Editing a minibinder against a TetR family protein

The target is the transcriptional regulator TetR C-terminal Proteobacteria type domain-containing protein from Hyphomicrobiales.

Target sequence: MLTRLGKAFVEFLCQPSGISPLRTVMSIAERMPEVGRSFYEAGPMCGITRLGAHLDAQVEARVLKIEDTEVAAAQALDSCQSTMFKPLLFNAGGAPTEERVAYVVGIAVRTFLAAYQRR

Starting binder sequence: SREEVDEVVALLRAAIRSVFFFSGDIEEAEEHLIKILRILKGRLLSKEEADELIAKVREAAKNSKTLEEMRKKMEKVLEEYKKKAYAEAAQ

The two are predicted to dock like this:
Amino acid sequence: MLTRLGKAFVEFLCQPSGISPLRTVMSIAERMPEVGRSFYEAGPMCGITRLGAHLDAQVEARVLKIEDTEVAAAQALDSCQSTMFKPLLFNAGGAPTEERVAYVVGIAVRTFLAAYQRR
Amino acid sequence: SREEVDEVVALLRAAIRSVFFFSGDIEEAEEHLIKILRILKGRLLSKEEADELIAKVREAAKNSKTLEEMRKKMEKVLEEYKKKAYAEAAQ
Repeated sequence: MLTRLGKAFVEFLCQPSGISPLRTVMSIAERMPEVGRSFYEAGPMCGITRLGAHLDAQVEARVLKIEDTEVAAAQALDSCQSTMFKPLLFNAGGAPTEERVAYVVGIAVRTFLAAYQRR
Repeated sequence: SREEVDEVVALLRAAIRSVFFFSGDIEEAEEHLIKILRILKGRLLSKEEADELIAKVREAAKNSKTLEEMRKKMEKVLEEYKKKAYAEAAQ
């Protein structure tokens, strides 16, 4: 589940059609913070909350051991984008290949499970 | 102005992309899009533009059976808005 979610999330973030609009939203957010907040709440925050609820269920089922599931969810998503999203955001690299996405996401998932999987 | 239309189009495109990626169902997507449009009403969008877009969001939600179907309808709504807004700005 986490691997599929991470790949989908990175593919979403790294779509060429999304990068320029995102830069514009960030510029607007500086002068109109309520617009920025509404985008965060409708997107990233919703995704973090939904993943956090799933992680809560895994802790309840004793599959995972996590102190703060909201933070864990946010960090899982953030770690999936390493080396790929920020270069695109800064116009410092090209879109990653599917193989590169799978490789980086695989590392992120293994790291997450190493930290949180019940022994 | 052209610059103002550029910003609104980018904002609406980003909203559609993000809301449909993160929303779990049609009702949630509808709620999030309308909330964003209400914040833009009377600011980056005229009252008339915002009300028209909100009506189109409600119509897309009502006439769709899946989230993907609603997303496609909203992409068409954005393209129609974009054409009209740029044509008016060219005046």

Every structure here is a prediction, and every binding outcome is drawn from those predictions rather than from measurement.

What happens when the binder's first helix takes the edit Ser18 to Val? The result is a predicted gain. Serine only grazes the target's Phe12, Gly43 and Pro44, whereas valine rests against its Ala42. A small nonpolar side chain probably suits this greasy patch better than a hydroxyl does. Val18 enters the working design, the best so far, on which each new trial is built and against which it is judged.

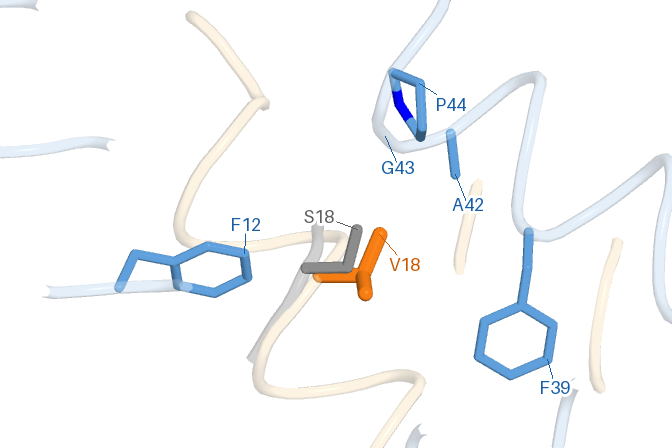
Ser18 to Val, with the old side chain gray, the new one orange, and target residues including Phe12, Phe39 and Ala42 blue. These views use one predicted model apiece and draw its polar contacts as dashes; the discussion ignores those that don't recur across predictions.

How does the first helix respond to Leu11 to Met together with Phe21 to Leu? The pair is predicted to bind far worse and is dropped. Methionine keeps leucine's contacts with target Val25, Ile28 and Phe39 and adds Val35, but Leu21 falls short of target Ala8. The binder's Arg17 and Phe22 also let go of target Gln15 and Phe12, respectively. Removing the ring may loosen that end of the interface, though either edit could be responsible.

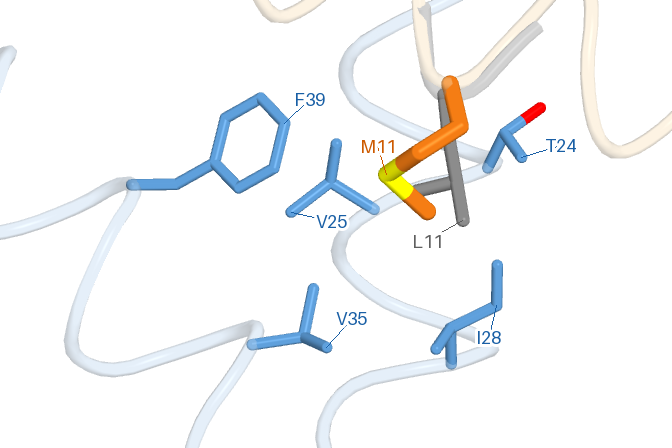
Leu11 to Met, with target Val25, Ile28, Val35 and Phe39.

Does Ile36 to Leu, in the binder's second helix, make a difference? It is predicted to improve binding and is kept. Both isomers lie against target Phe39, and elsewhere the binder gives up contacts with target Val25 and Val35. Leucine's branching may fit more comfortably, but the contacts do not explain the gain.

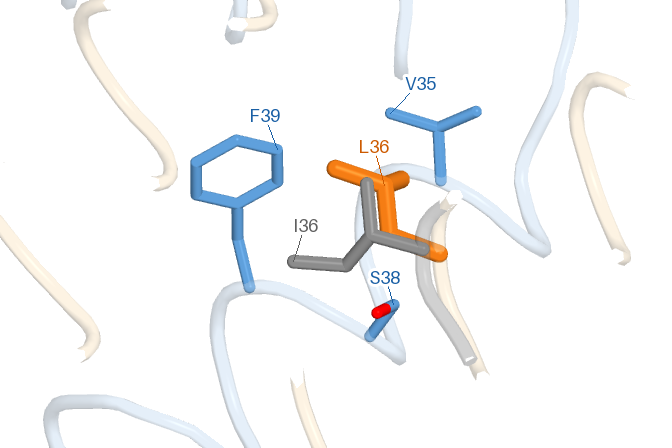
Ile36 to Leu, beside target Val35, Ser38 and Phe39.

What about Ile39 to Lys in the second helix, with Leu44 to Gln in the following loop? This trial brings a large predicted loss, and neither edit stays. Position 39 still meets target Glu34, and position 44 still meets target Ile28 and Met32, while binder Leu11 shifts from target Phe39 toward Thr24 and Val25. Polar side chains may cover this largely nonpolar region poorly, although their separate effects are unclear.

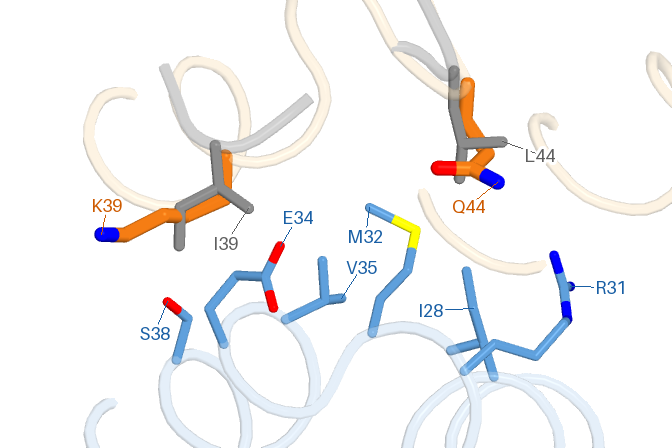
Ile39 to Lys and Leu44 to Gln, with target Ile28, Met32 and Glu34.

How do Val18 to Asp and His32 to Lys, on the first and second helices, fare together? The calculation disfavors them, so both are discarded. Lys32 adds a hydrogen bond to the backbone of target Ala42, but Asp18 loses valine's contact with that residue, and binder Leu11 and Ala15 part from target Phe39. The cost of burying a carboxylate is a plausible cause, though the lysine may contribute.

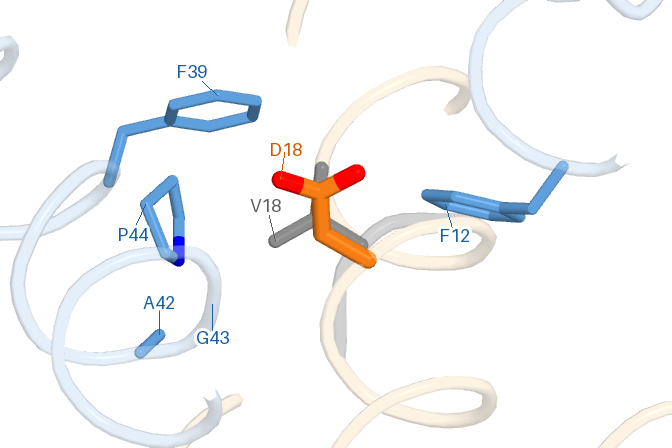
Val18 to Asp, among target Phe12, Phe39 and Ala42.

What comes of pairing Val18 to Ile with the loop edit Leu44 to Gln? The combination is predicted to impair binding, leaving the working design as it is. Isoleucine retains target Phe39 and Ala42 and reaches Leu22 as well, while glutamine holds target Met32 but loses Ile28. Crowding at 18 or polarity at 44 could be the cause; an added contact does not guarantee a better design.

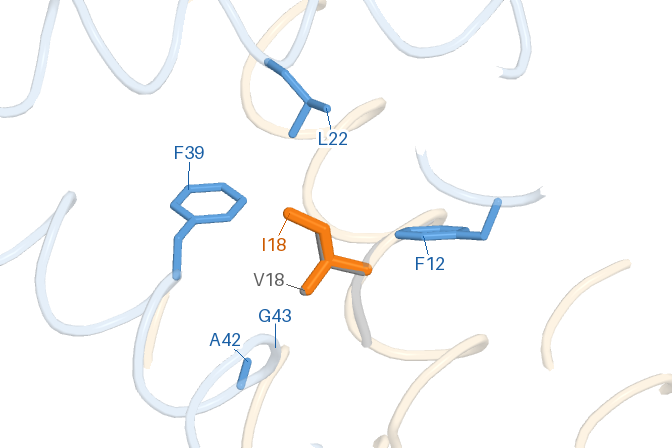
Val18 to Ile, with target Leu22, Phe39 and Ala42.

What if the first helix takes both Glu4 to Val and Ala14 to Leu? The design is predicted to bind better, and both edits carry forward. Position 4 has no lasting contact with the target in either form. Alanine at 14 touches target Pro21 and Phe39, whereas leucine reaches Leu22, Val25 and Phe39. Fuller occupation of this hydrophobic patch is the likely reason, but Val4 cannot be ruled out.

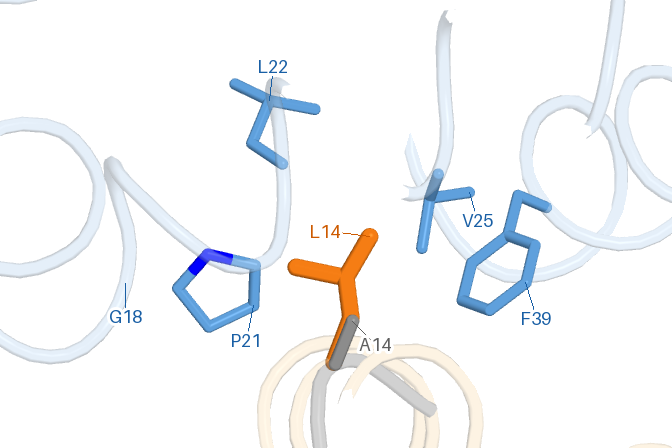
Ala14 to Leu, among target Pro21, Leu22, Val25 and Phe39.

How does the second helix take Leu40 to Lys? The calculation strongly disfavors it, and leucine stays. Leu40 only skims target Met32 and Val35. Lysine reaches target Phe39, while binder Phe22 and His32 lose target Phe9 and Ala42, respectively. A charge near the nonpolar center may disturb how the binder sits, so even a residue with little direct contact can matter.

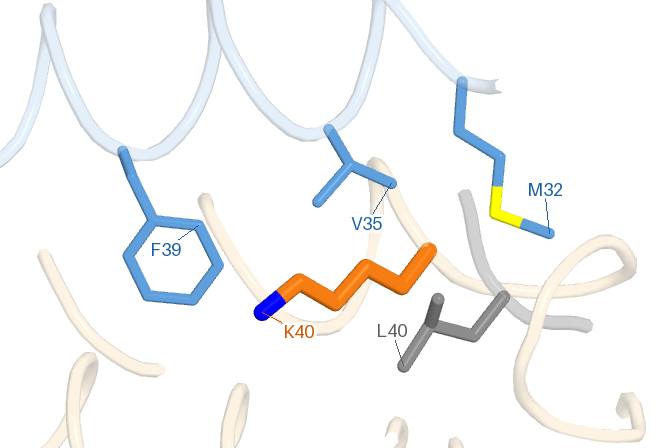
Leu40 to Lys, near target Met32, Val35 and Phe39.

What follows from Ala10 to Lys and Leu11 to Arg, neighbors on the first helix? The predicted loss is large, and the pair is set aside. In the working design, Ala10 sits against target Pro21 and Thr24, and Leu11 against target Val25, Ile28 and Phe39. After the edits, the binder cannot be placed reliably, so no new contacts can be read. Long, charged side chains presumably suit this mostly nonpolar surface poorly.

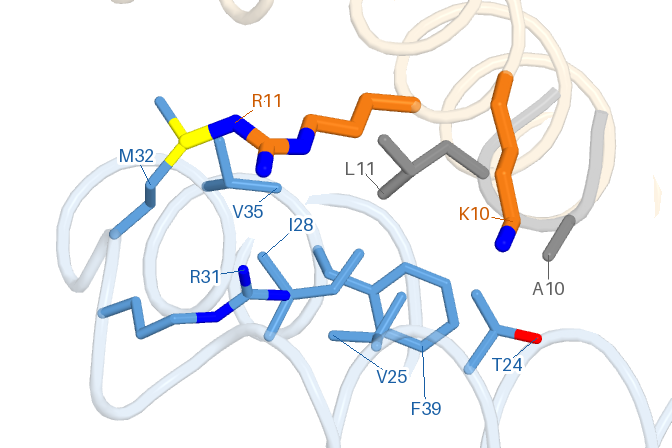
Ala10 to Lys and Leu11 to Arg, with target Thr24, Val25, Ile28 and Phe39.

Does Leu44 to His, in the binder's loop, change the picture? Predicted binding is about the same, so the working design retains leucine. Leu44 leans on target Met32, while histidine merely brushes Ile28, Arg31 and Met32. Close packing by this loop residue appears to be dispensable at this stage.

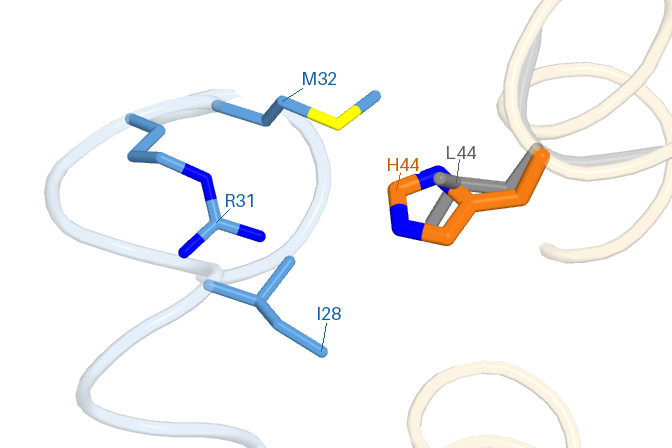
Leu44 to His, beside target Ile28, Arg31 and Met32.

What does Glu7 to Leu do, early in the first helix? It is predicted to impair binding severely and is not kept. Both side chains touch target Ile28, but only glutamate can form the salt bridge with target Arg31. Since this is a lone edit and the packing survives, the missing charge pair is the likeliest explanation.

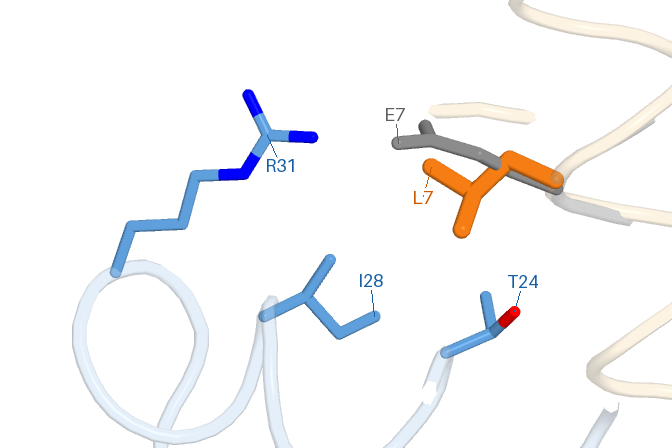
Glu7 to Leu, with target Thr24, Ile28 and Arg31.

And Arg13 to Tyr, farther along that helix? The calculation finds little difference, and arginine remains. Tyrosine preserves the contact with target Pro21 and adds both packing and a hydrogen bond with target Ser17. The new bond may do little more than replace bonds that these groups would otherwise make with water.

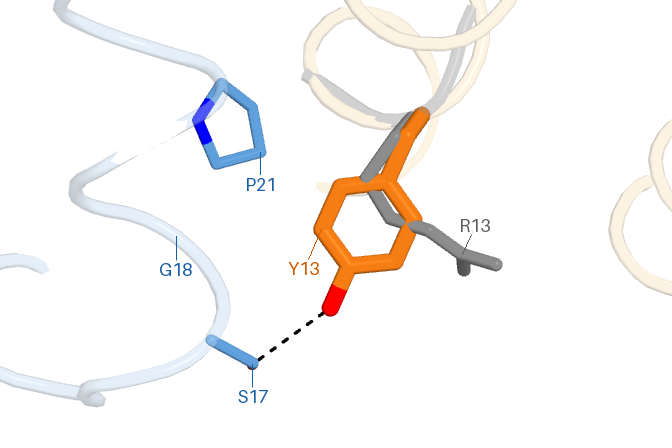
Arg13 to Tyr, near target Ser17, Gly18 and Pro21.

How does Glu28 to Leu play out in the second helix? It leaves predicted binding essentially level and is not adopted. Glutamate's salt bridge with target Arg50 disappears, and leucine makes only glancing contact with target Cys46. Salt bridges evidently differ in value: this one seems to contribute much less than that of binder Glu7.

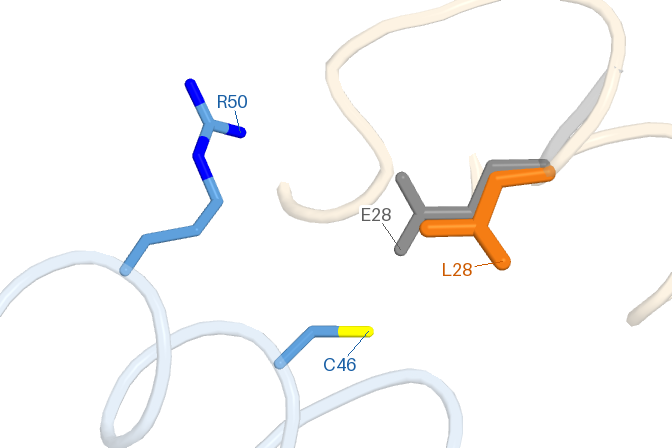
Glu28 to Leu, beside target Cys46 and Arg50.

What is the effect of Phe21 to Met in the first helix, with Leu36 to Ala in the second? The design is predicted to bind far worse, and both edits are dropped. Of the ring's target partners, Ala8, Phe9 and Phe12, methionine keeps only Phe12, and binder Phe22 also loses Phe9. Alanine gives up target Phe39 and scarcely reaches Ser38. Hydrophobic packing thins in both places, and either could account for the result.

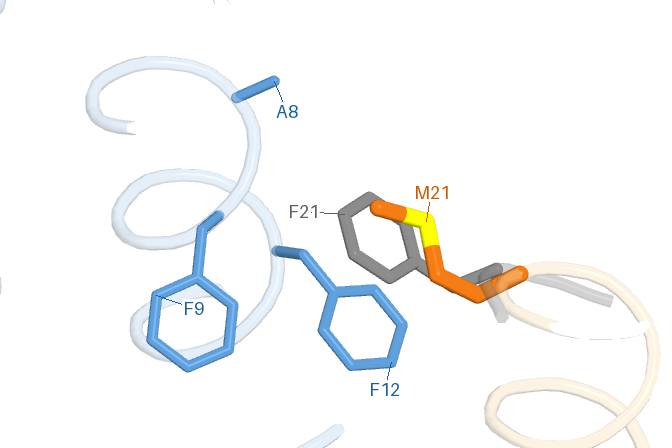
Phe21 to Met, with target Ala8, Phe9 and Phe12.

What happens when Ile39 to Lys is made alone in the second helix? It gives a predicted loss, so isoleucine stays. Lysine remains against target Glu34, without forming a salt bridge, and gains a hydrogen bond to target Ser38. These contacts do not explain the loss, though isoleucine may better shield the neighboring nonpolar residues.

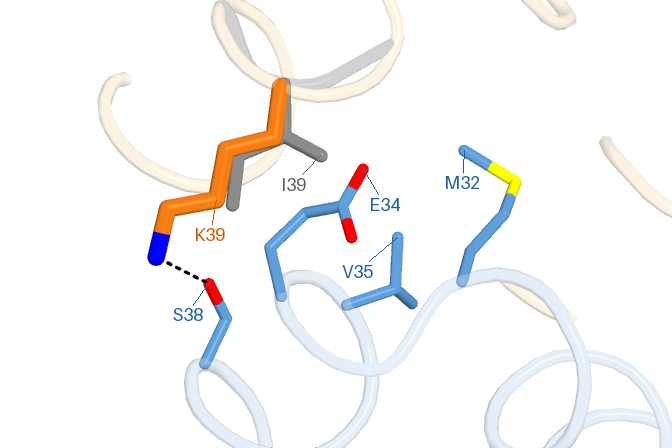
Ile39 to Lys, near target Glu34, Val35 and Ser38.

How do Ala15 to Tyr and Ile39 to Ala, on the first and second helices, work in combination? They are heavily disfavored by the calculation, and neither is retained. Tyrosine keeps alanine's contact with target Phe39, adds Ser38, and hydrogen bonds to the backbone of Val35 and Phe39, while binder Ala39 still touches target Glu34. However, binder Leu11, Arg13 and Phe22 lose target Phe39, Pro21 and Phe12, respectively. The bulky ring may wedge the surfaces apart, though trimming position 39 could also matter.

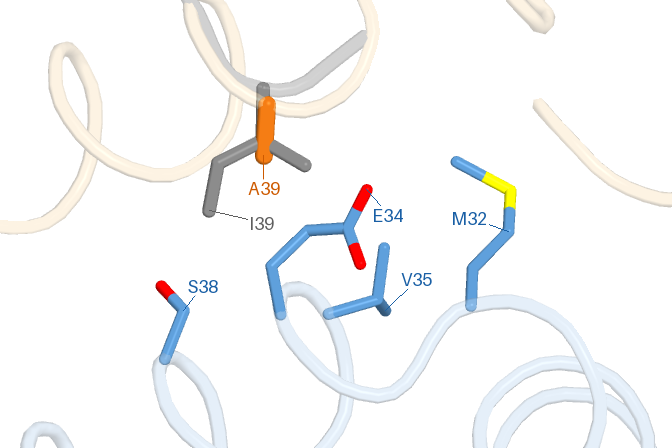
Ile39 to Ala, with target Met32, Glu34, Val35 and Ser38.

Does Arg17 to Gln, in the first helix, shift the balance? Predicted binding hardly moves, and arginine is retained. Arg17 lies against target Phe12 and Gly18, and hydrogen bonds to Gln15 and the Phe12 backbone. Glutamine exchanges all this for a hydrogen bond to target Ser17. Either the new bond compensates, or arginine's network is worth less than it looks.

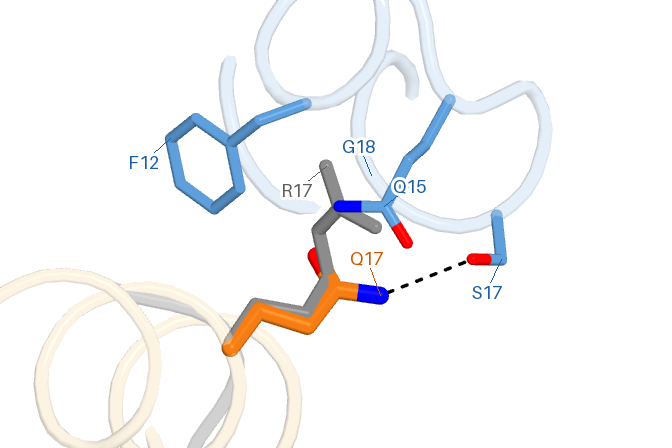
Arg17 to Gln, among target Phe12, Gln15, Ser17 and Gly18.

The best design overall carries Glu4 to Val, Ala14 to Leu, Ser18 to Val and Ile36 to Leu. It is predicted to bind far better than the starting binder, and its interface is modelled with confidence.

Final binder sequence: SREVVDEVVALLRLAIRVVFFFSGDIEEAEEHLIKLLRILKGRLLSKEEADELIAKVREAAKNSKTLEEMRKKMEKVLEEYKKKAYAEAAQ

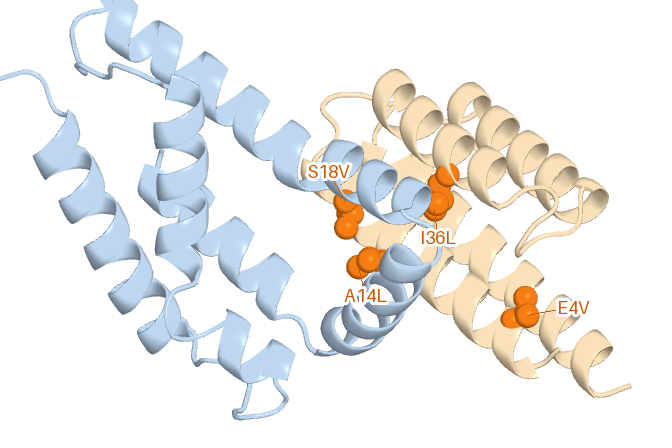
The whole final complex, with the target pale blue, the binder pale orange, and side chains that differ from the start as orange spheres.

The predictions favor a binder that surrounds the target's Phe39 and its neighbors with well-fitted nonpolar side chains. Binder Leu11, Leu14, Ala15 and Leu36 meet that ring, with Leu11 and Leu14 together also covering target Leu22, Val25 and Ile28, and Val18 resting on target Ala42. At one end, the aromatic binder residues Phe21 and Phe22 engage target Phe9 and Phe12. At the other, the calculation favors an acidic residue at binder position 7 to pair with target Arg31, and prefers the binder's nonpolar Ile39 and Leu40 to lysine. Binder positions 13, 17, 28 and 44 each tolerate the lone substitution tried, without a predicted gain.

The clearest things to avoid, by these predictions, are removing the binder's Glu7 salt bridge and placing lysine at 39 or 40. With less certainty, because the edits come in pairs, they also disfavor charges at 10, 11 or 18, a bulky residue at 15, smaller side chains at 21 or 36, and glutamine at 44. Overall, they favor preserving the hydrophobic fit over adding hydrogen bonds around it.